# Shaping a minibinder against a Bacillales transposase/invertase

The target is a Bacillales transposase/invertase of the TIGR01784 family, possibly just one domain of it. The binding site is a largely helical stretch near its C-terminus, mixing hydrophobic and charged side chains.

Target: MKEAMDKWEDLSRDPKARFEYESHLKAVLDDMAAVREAEKRYEKAIKKGLEEGIEKGIEQGISQGISQGLEQGKRENARAIAIKLLDIGMNLEKILEITGLEKADIEKV

Starting 66-residue binder: SEITLEDTLQSLYEETEKQIKLIEDDLKEADPDDKKKRRTLKEIKENLKDTSKFYKNMLKEVKKNQ

Predicted complex (target, then binder):
């Protein structure tokens, strides 16, 4: 407080020093306003990037999930068919040819 | 190396049609007096036809939305 008042008294005695001080103060305030505007743009860009990333990730995840579910459903159906073919006495090699399963897939049935 | 949902469905449809043909060939060669075997193969064939129709319908929906 005292130091700020002493500095103000010096400036009141010299018109050039006062002008230079006021010019510097204006530059500092302009810099602070520029920083606030940059912060707003950064926050907006982060929000937009997050929203776009979530949307794209959901679309890709749904497509991959459907494809994986279809492949798993195919394998489960093939196992059900293999069980029925085993029940009627079909040989293993023929069952693998019809169902597209591997030998390991049937051994766990 | 990017596999689409359409590519997956097309592959599943083609594999199912191949399975139906193999079952049909087995039915043609099956002993007419082996009723259990013939019934089982007919049941498998009908299930595969339903599966093929399901894949074909899904393919139509995927292509419609492109």
């Amino acid at each position: 407080m005292k130091e700020a008042m002493d500095k103000w008294e010096d400036l009141s005695r010299d018109p050039k020093a006062r002008f230079e001080y006021e010019s510097h103060l204006k530059a500092v305030l302009d810099d602070m306003a520029a920083v606030r505007e940059a912060e707003k743009r950064y926050e907006k860009a982060i929000k937009k990037g997050l929203e776009e990333g979530i949307e794209k990730g959901i679309e890709q995840g749904i497509s991959q999930g459907i494809s994986q579910g279809l492949e798993q459903g195919k394998r489960e159906n093939a196992r059900a068919i293999a069980i029925k073919l085993l029940d009627i006495g079909m040989n293993l090699e023929k069952i693998l040819e019809i169902t597209g399963l591997e030998k390991a897939d049937i051994e766990k049935v | 190396s990017e596999i689409t949902l359409e590519d997956t469905l097309q592959s599943l449809y083609e594999e199912t049609e191949k399975q139906i043909k193999l079952i049909e060939d087995d039915l043609k060669e099956a002993d007419p007096d082996d009723k259990k075997k013939r019934r089982t193969l007919k049941e498998i064939k009908e299930n595969l036809k339903d599966t093929s129709k399901f894949y074909k319908n899904m393919l139509k929906e995927v292509k419609k939305n492109q």

All structures and binding outcomes here are computed, not measured. Mutations are in the binder, and each variant is made from, and compared with, the best design so far.

## Variant 1

If built, would Glu15→Arg with Lys36→Leu outdo the starting design?

Prediction: Probably not; it falls far short. No reliable pose emerges. Glu15 (helix 1) and Lys36 (helix 2) originally form salt bridges with target Lys74 and Asp87. Neither replacement can do so, and arginine may repel Lys74.

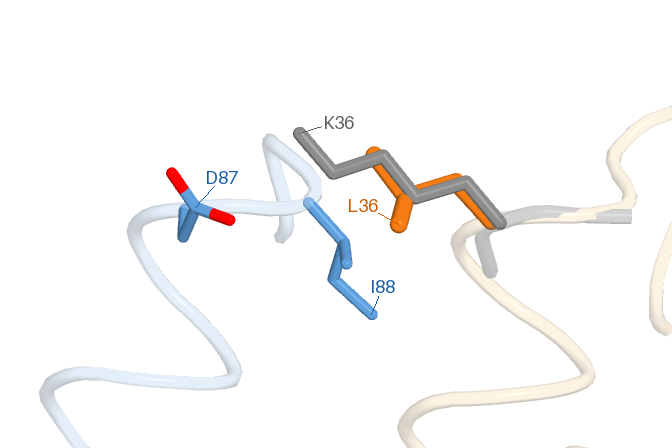
Lys36→Leu, overlaid on the earlier pose near target Asp87 and Ile88, with the old side chain gray, the new orange and target residues blue. The close-ups each come from a single predicted structure, whose polar contacts are dashed; the text counts only contacts that most of the models share.

## Variant 2

Does Met58→Thr lose affinity?

Prediction: Yes, affinity is lost. The docking becomes uncertain. Met58, in helix 2, only grazes target Leu70, so contacts explain little; threonine's weaker helix preference may matter.

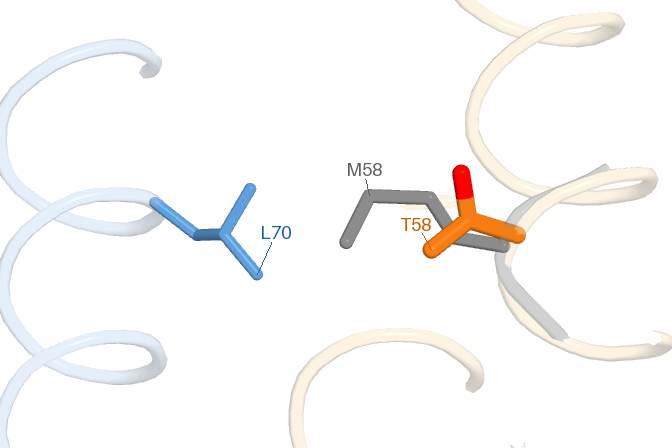
Met58→Thr near target Leu70.

## Variant 3

Is Lys37→Ala a poorer binder?

Prediction: No, it is about equivalent. Alanine rests against target Ile88 just as lysine does, suggesting the long, charged chain is dispensable. The starting design is retained.

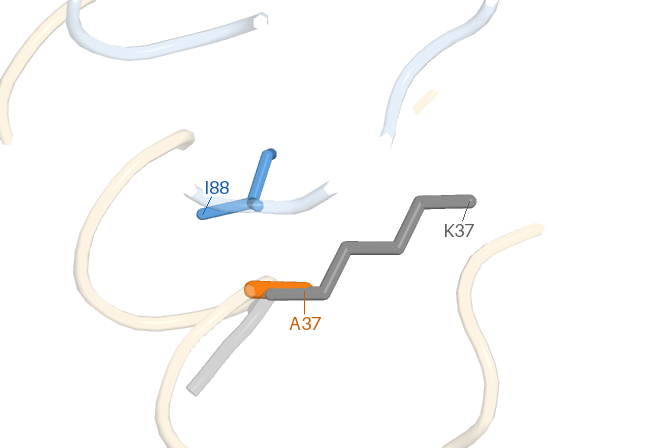
Lys37→Ala beside target Ile88.

## Variant 4

Briefly: Leu12→Val, Glu43→Asn, Ile44→Leu and binding?

Prediction: They impair it severely. No dependable pose remains. Originally, Leu12 lies against target Leu70 and Lys74, Ile44 nestles among Ile81, Lys84 and Leu85, and Glu43 merely brushes Lys84. Reshaping two hydrophobic contacts may spoil the fit, though no mutation is isolated.

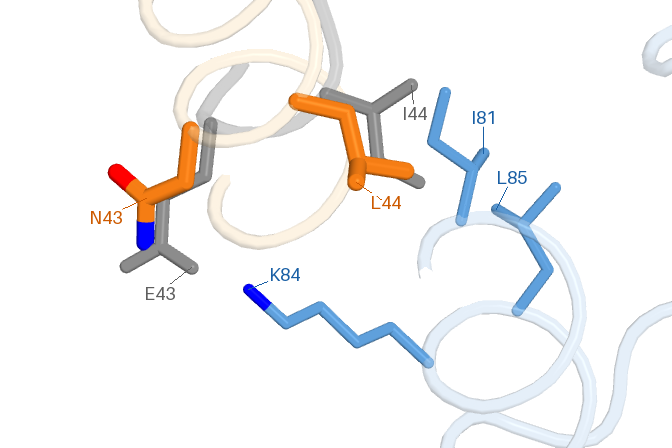
Ile44→Leu and Glu43→Asn with target Ile81, Lys84 and Leu85.

## Variant 5

Would combining Gln19→Asn, Lys37→Met and Thr40→Met beat the best design so far?

Prediction: Probably not; it trails badly. The model cannot place it with confidence. Shorter asparagine may miss Gln19's hydrogen bond to the backbone of target Ile98, while methionines could crowd Ile88, which both Lys37 and Thr40 touch.

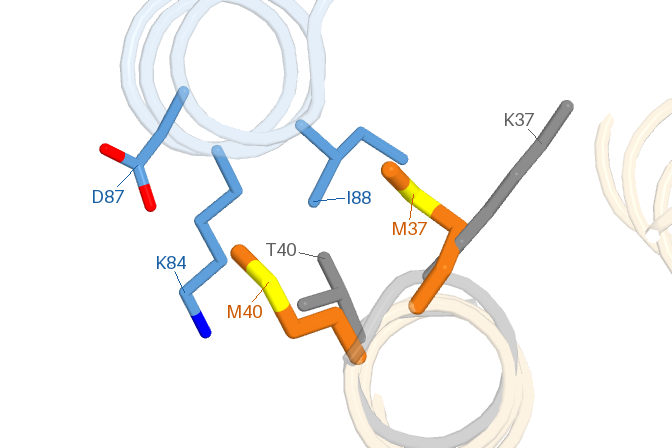
Thr40→Met and Lys37→Met, overlaid on the earlier pose near target Lys84, Asp87 and Ile88.

## Variant 6

Do Leu5→Gln, Glu15→Gln and Glu43→Met cost affinity?

Prediction: Yes, a great deal. The pose is unresolved. Polar glutamine replaces the leucine covering target Ile66, and position 15 loses the charge that pairs with Lys74. Either could contribute, as could the change at Glu43, on the fringe near Lys84.

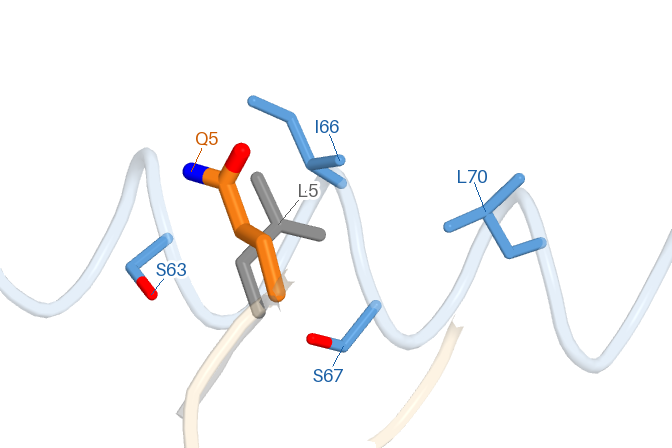
Leu5→Gln with target Ser63, Ile66, Ser67 and Leu70.

## Variant 7

Do Ser11→Arg, Lys18→Arg and Lys37→Ala make a poorer binder?

Prediction: No, a better one. Two helix 1 positions without steady contacts now engage the target: Arg11 forms a salt bridge with Glu71, and Arg18 hydrogen-bonds to the Glu97 backbone. Ala37 still meets Ile88. Target Lys74 trades its salt bridge with Glu15 for a hydrogen bond with Gln19.

Since Ala37 alone is neutral, the far-reaching arginines are the likelier cause. All three mutations carry forward.

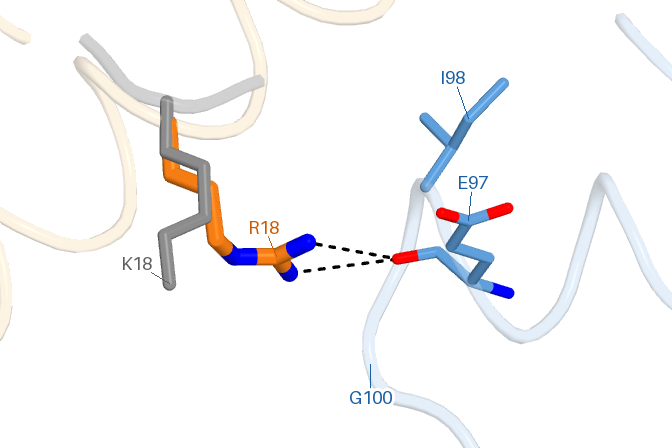
Lys18→Arg with target Glu97, Ile98 and Gly100.

## Variant 8

What does Asn47→Asp do to binding?

Prediction: It improves it. Asparagine, in helix 2, hardly reaches target Asn77, whereas aspartate forms a salt bridge with Lys84, plausibly rewarding the added negative charge. Arg18 also gains a hydrogen bond to the target's Ile98 backbone. Asp47 is kept.

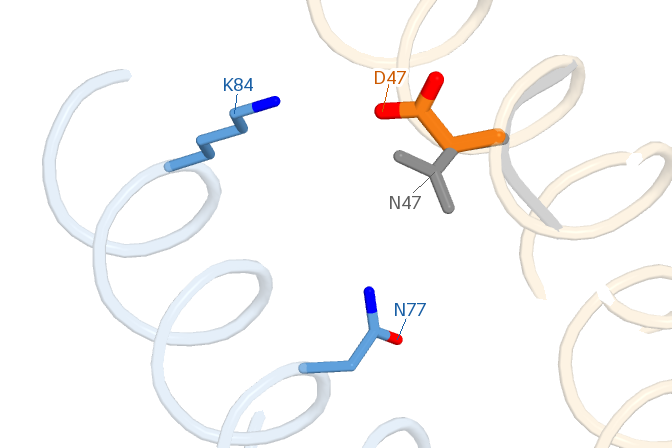
Asn47→Asp with target Asn77 and Lys84.

## Variant 9

Would Gln19→Arg with Tyr55→Leu bind better than the best design so far?

Prediction: Probably not; it falls well behind. No convincing complex forms. Gln19 hydrogen-bonds to both target Lys74 and the Ile98 backbone, a niche where arginine may be too long and too positive. Tyr55 by now only skims Leu70 and Lys74, but its replacement may share responsibility.

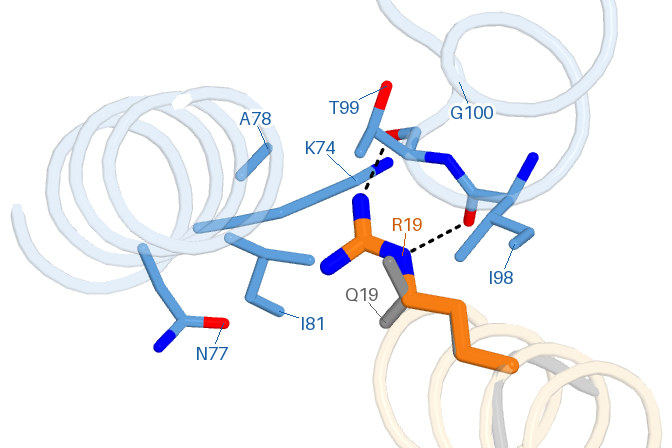
Gln19→Arg with target residues including Lys74, Ile81 and Ile98.

## Variant 10

Is affinity lost with Arg11→Val, Lys36→Arg and Phe54→Ile?

Prediction: Yes, sharply. Arg36 preserves the salt bridge to target Asp87 and adds a backbone hydrogen bond. However, Val11 gives up the Glu71 salt bridge, Ile54 loses a faint touch on Leu70, and Thr16 and Gln19 release target Lys74. The loosening along helix 1 may outweigh any local gain.

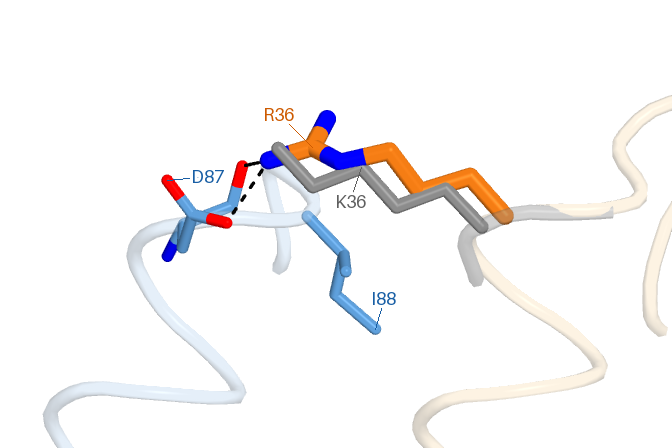
Lys36→Arg beside target Asp87 and Ile88.

## Variant 11

Do Leu9→Glu, Arg11→Glu and Phe54→Ile yield a weaker binder?

Prediction: Yes, a weaker one. Glu9 largely abandons leucine's packing against target Leu70, and Ile54 loses touch with it. Glu11 puts like charge beside Glu71, replacing a salt bridge with probable repulsion. Both hydrogen bonds to Lys74 disappear.

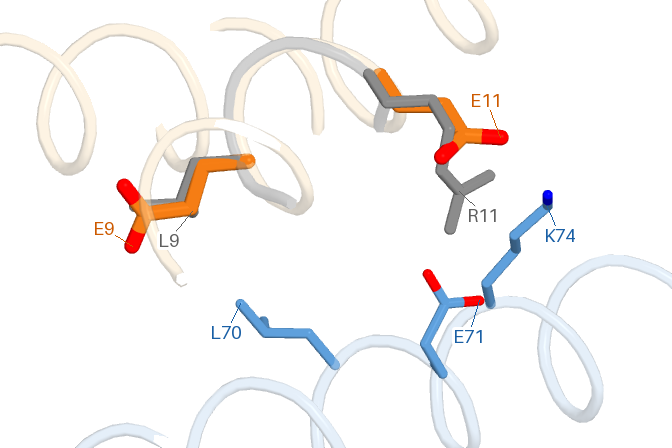
Arg11→Glu and Leu9→Glu with target Leu70, Glu71 and Lys74.

## Variant 12

Briefly: Lys35→Thr, Thr51→Asn and binding?

Prediction: They improve it. Neither original residue holds a steady target contact. Thr35 still has none, and Asn51 only brushes target Asn77, so the contacts leave the gain unexplained. Both mutations carry forward.

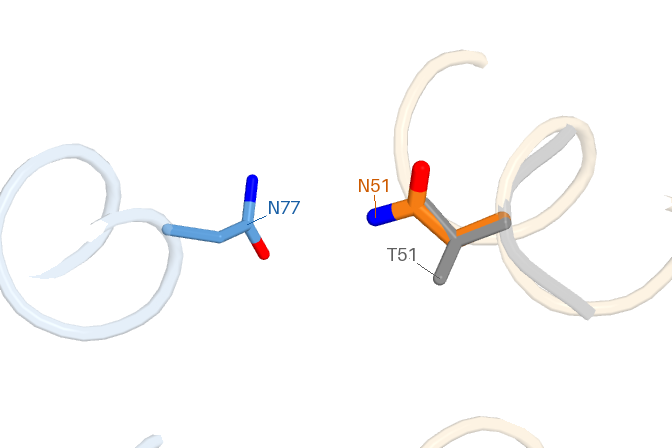
Thr51→Asn near target Asn77.

## Variant 13

Would Asp26→His with Lys36→Phe surpass the best design so far?

Prediction: Probably not; they would be even. Salt bridges to target Lys94 and Asp87 give way to ring packing: His26 against Met90, Lys94 and Ile98, and Phe36 against Asp87 and Ile88. The packing may offset the lost charge pairs. Neither mutation is kept.

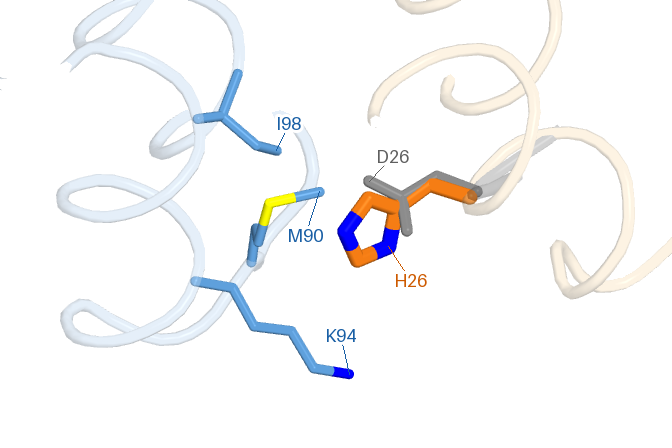
Asp26→His with target Met90, Lys94 and Ile98.

## Variant 14

Does Leu22→Phe reduce affinity?

Prediction: Yes, affinity drops. Like leucine, phenylalanine lies against target Glu97 and Ile98, but Arg18 loses its hydrogen bonds to both backbones. The bulkier ring may shift helix 1, a cost apparently not repaid by new contacts from Asn51 to target Asn77 and Met58 to Leu70.

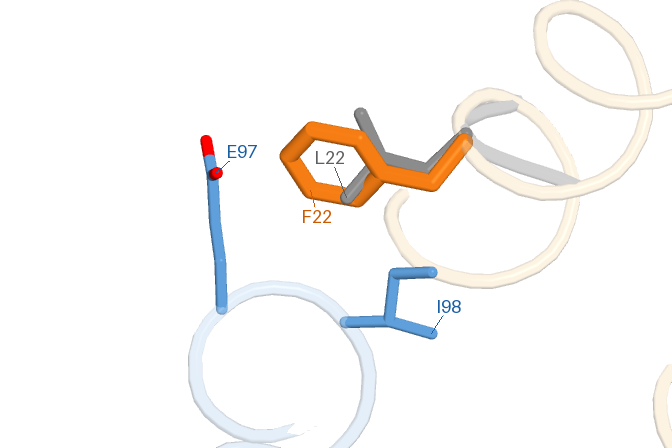
Leu22→Phe near target Glu97 and Ile98, with the old binder overlaid on the new pose.

## Variant 15

Is Glu15→Asp with Leu48→Ala a poorer binder?

Prediction: Yes, it is poorer. Asp15 forms a salt bridge with target Lys74, which Glu15 by now only grazes. But alanine cannot reach Ile81 as Leu48 does, Gln19 releases Lys74, and Arg18 and Ile23 lose contacts with Ile98. One salt bridge seems insufficient compensation.

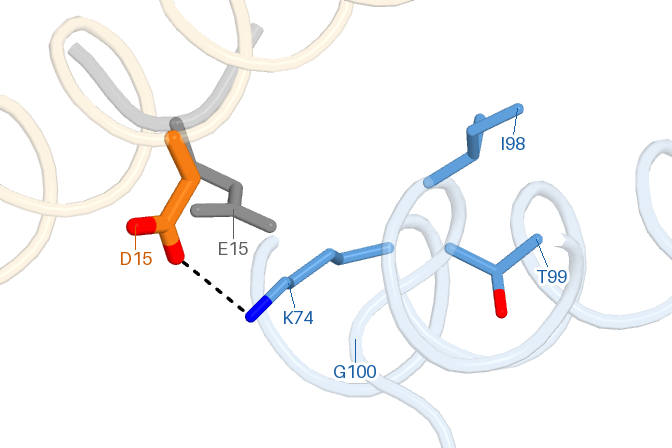
Glu15→Asp with target Lys74, Ile98, Thr99 and Gly100.

## Variant 16

How does Leu12→Pro affect binding?

Prediction: It impairs it greatly. No credible pose survives. Proline likely kinks helix 1 while removing leucine's packing against target Leu70 and Lys74.

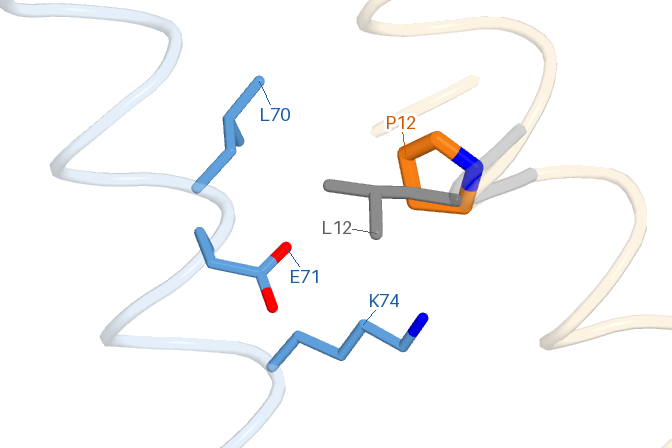
Leu12→Pro with target Leu70, Glu71 and Lys74.

## What this target wants

The best overall is variant 12, carrying Ser11→Arg, Lys18→Arg, Lys35→Thr, Lys37→Ala, Asn47→Asp and Thr51→Asn. It has a confidently modelled interface and is predicted to bind far better than the starting design.

Final binder: SEITLEDTLQRLYEETERQIKLIEDDLKEADPDDTKARRTLKEIKEDLKDNSKFYKNMLKEVKKNQ

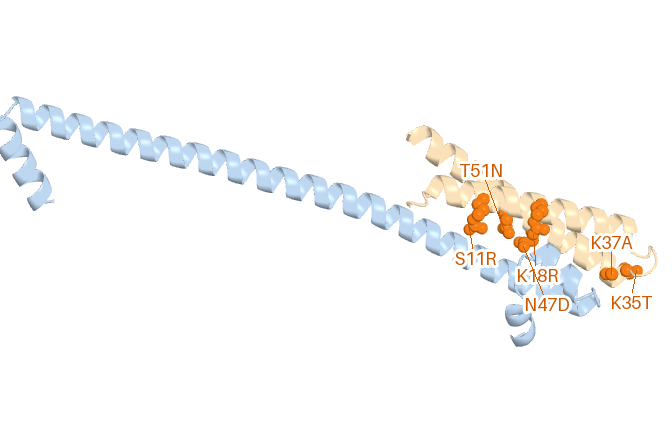
The final complex, target pale blue and binder pale orange, with side chains changed from the start as orange spheres.

The predictions favor keeping the hydrophobic contacts. Binder Leu5, Leu9 and Leu12 cover target Ile66 and Leu70; Leu22 and Ile23 meet Ile98; and Leu41, Ile44 and Leu48 line Ile88, Leu85 and Ile81. Small residues, Ala37 and Thr40, suffice beside Ile88.

Around these, they favor matched polar partners: Arg11 for target Glu71, Arg18 for the Glu97 and Ile98 backbones, and Thr16 and Gln19 for Lys74. Aspartate suits position 47, where it first pairs with Lys84 and, in the final model, hydrogen-bonds to Asn77. Positions 26 and 36 accept either salt-bridging residues or, changed together, aromatic rings.

The predictions disfavor proline at 12, phenylalanine at 22 and threonine at 58. Less certainly, because the mutations come in groups, they argue against negative charge facing Glu71, resizing Gln19, and shrinking the interface leucines or making them polar.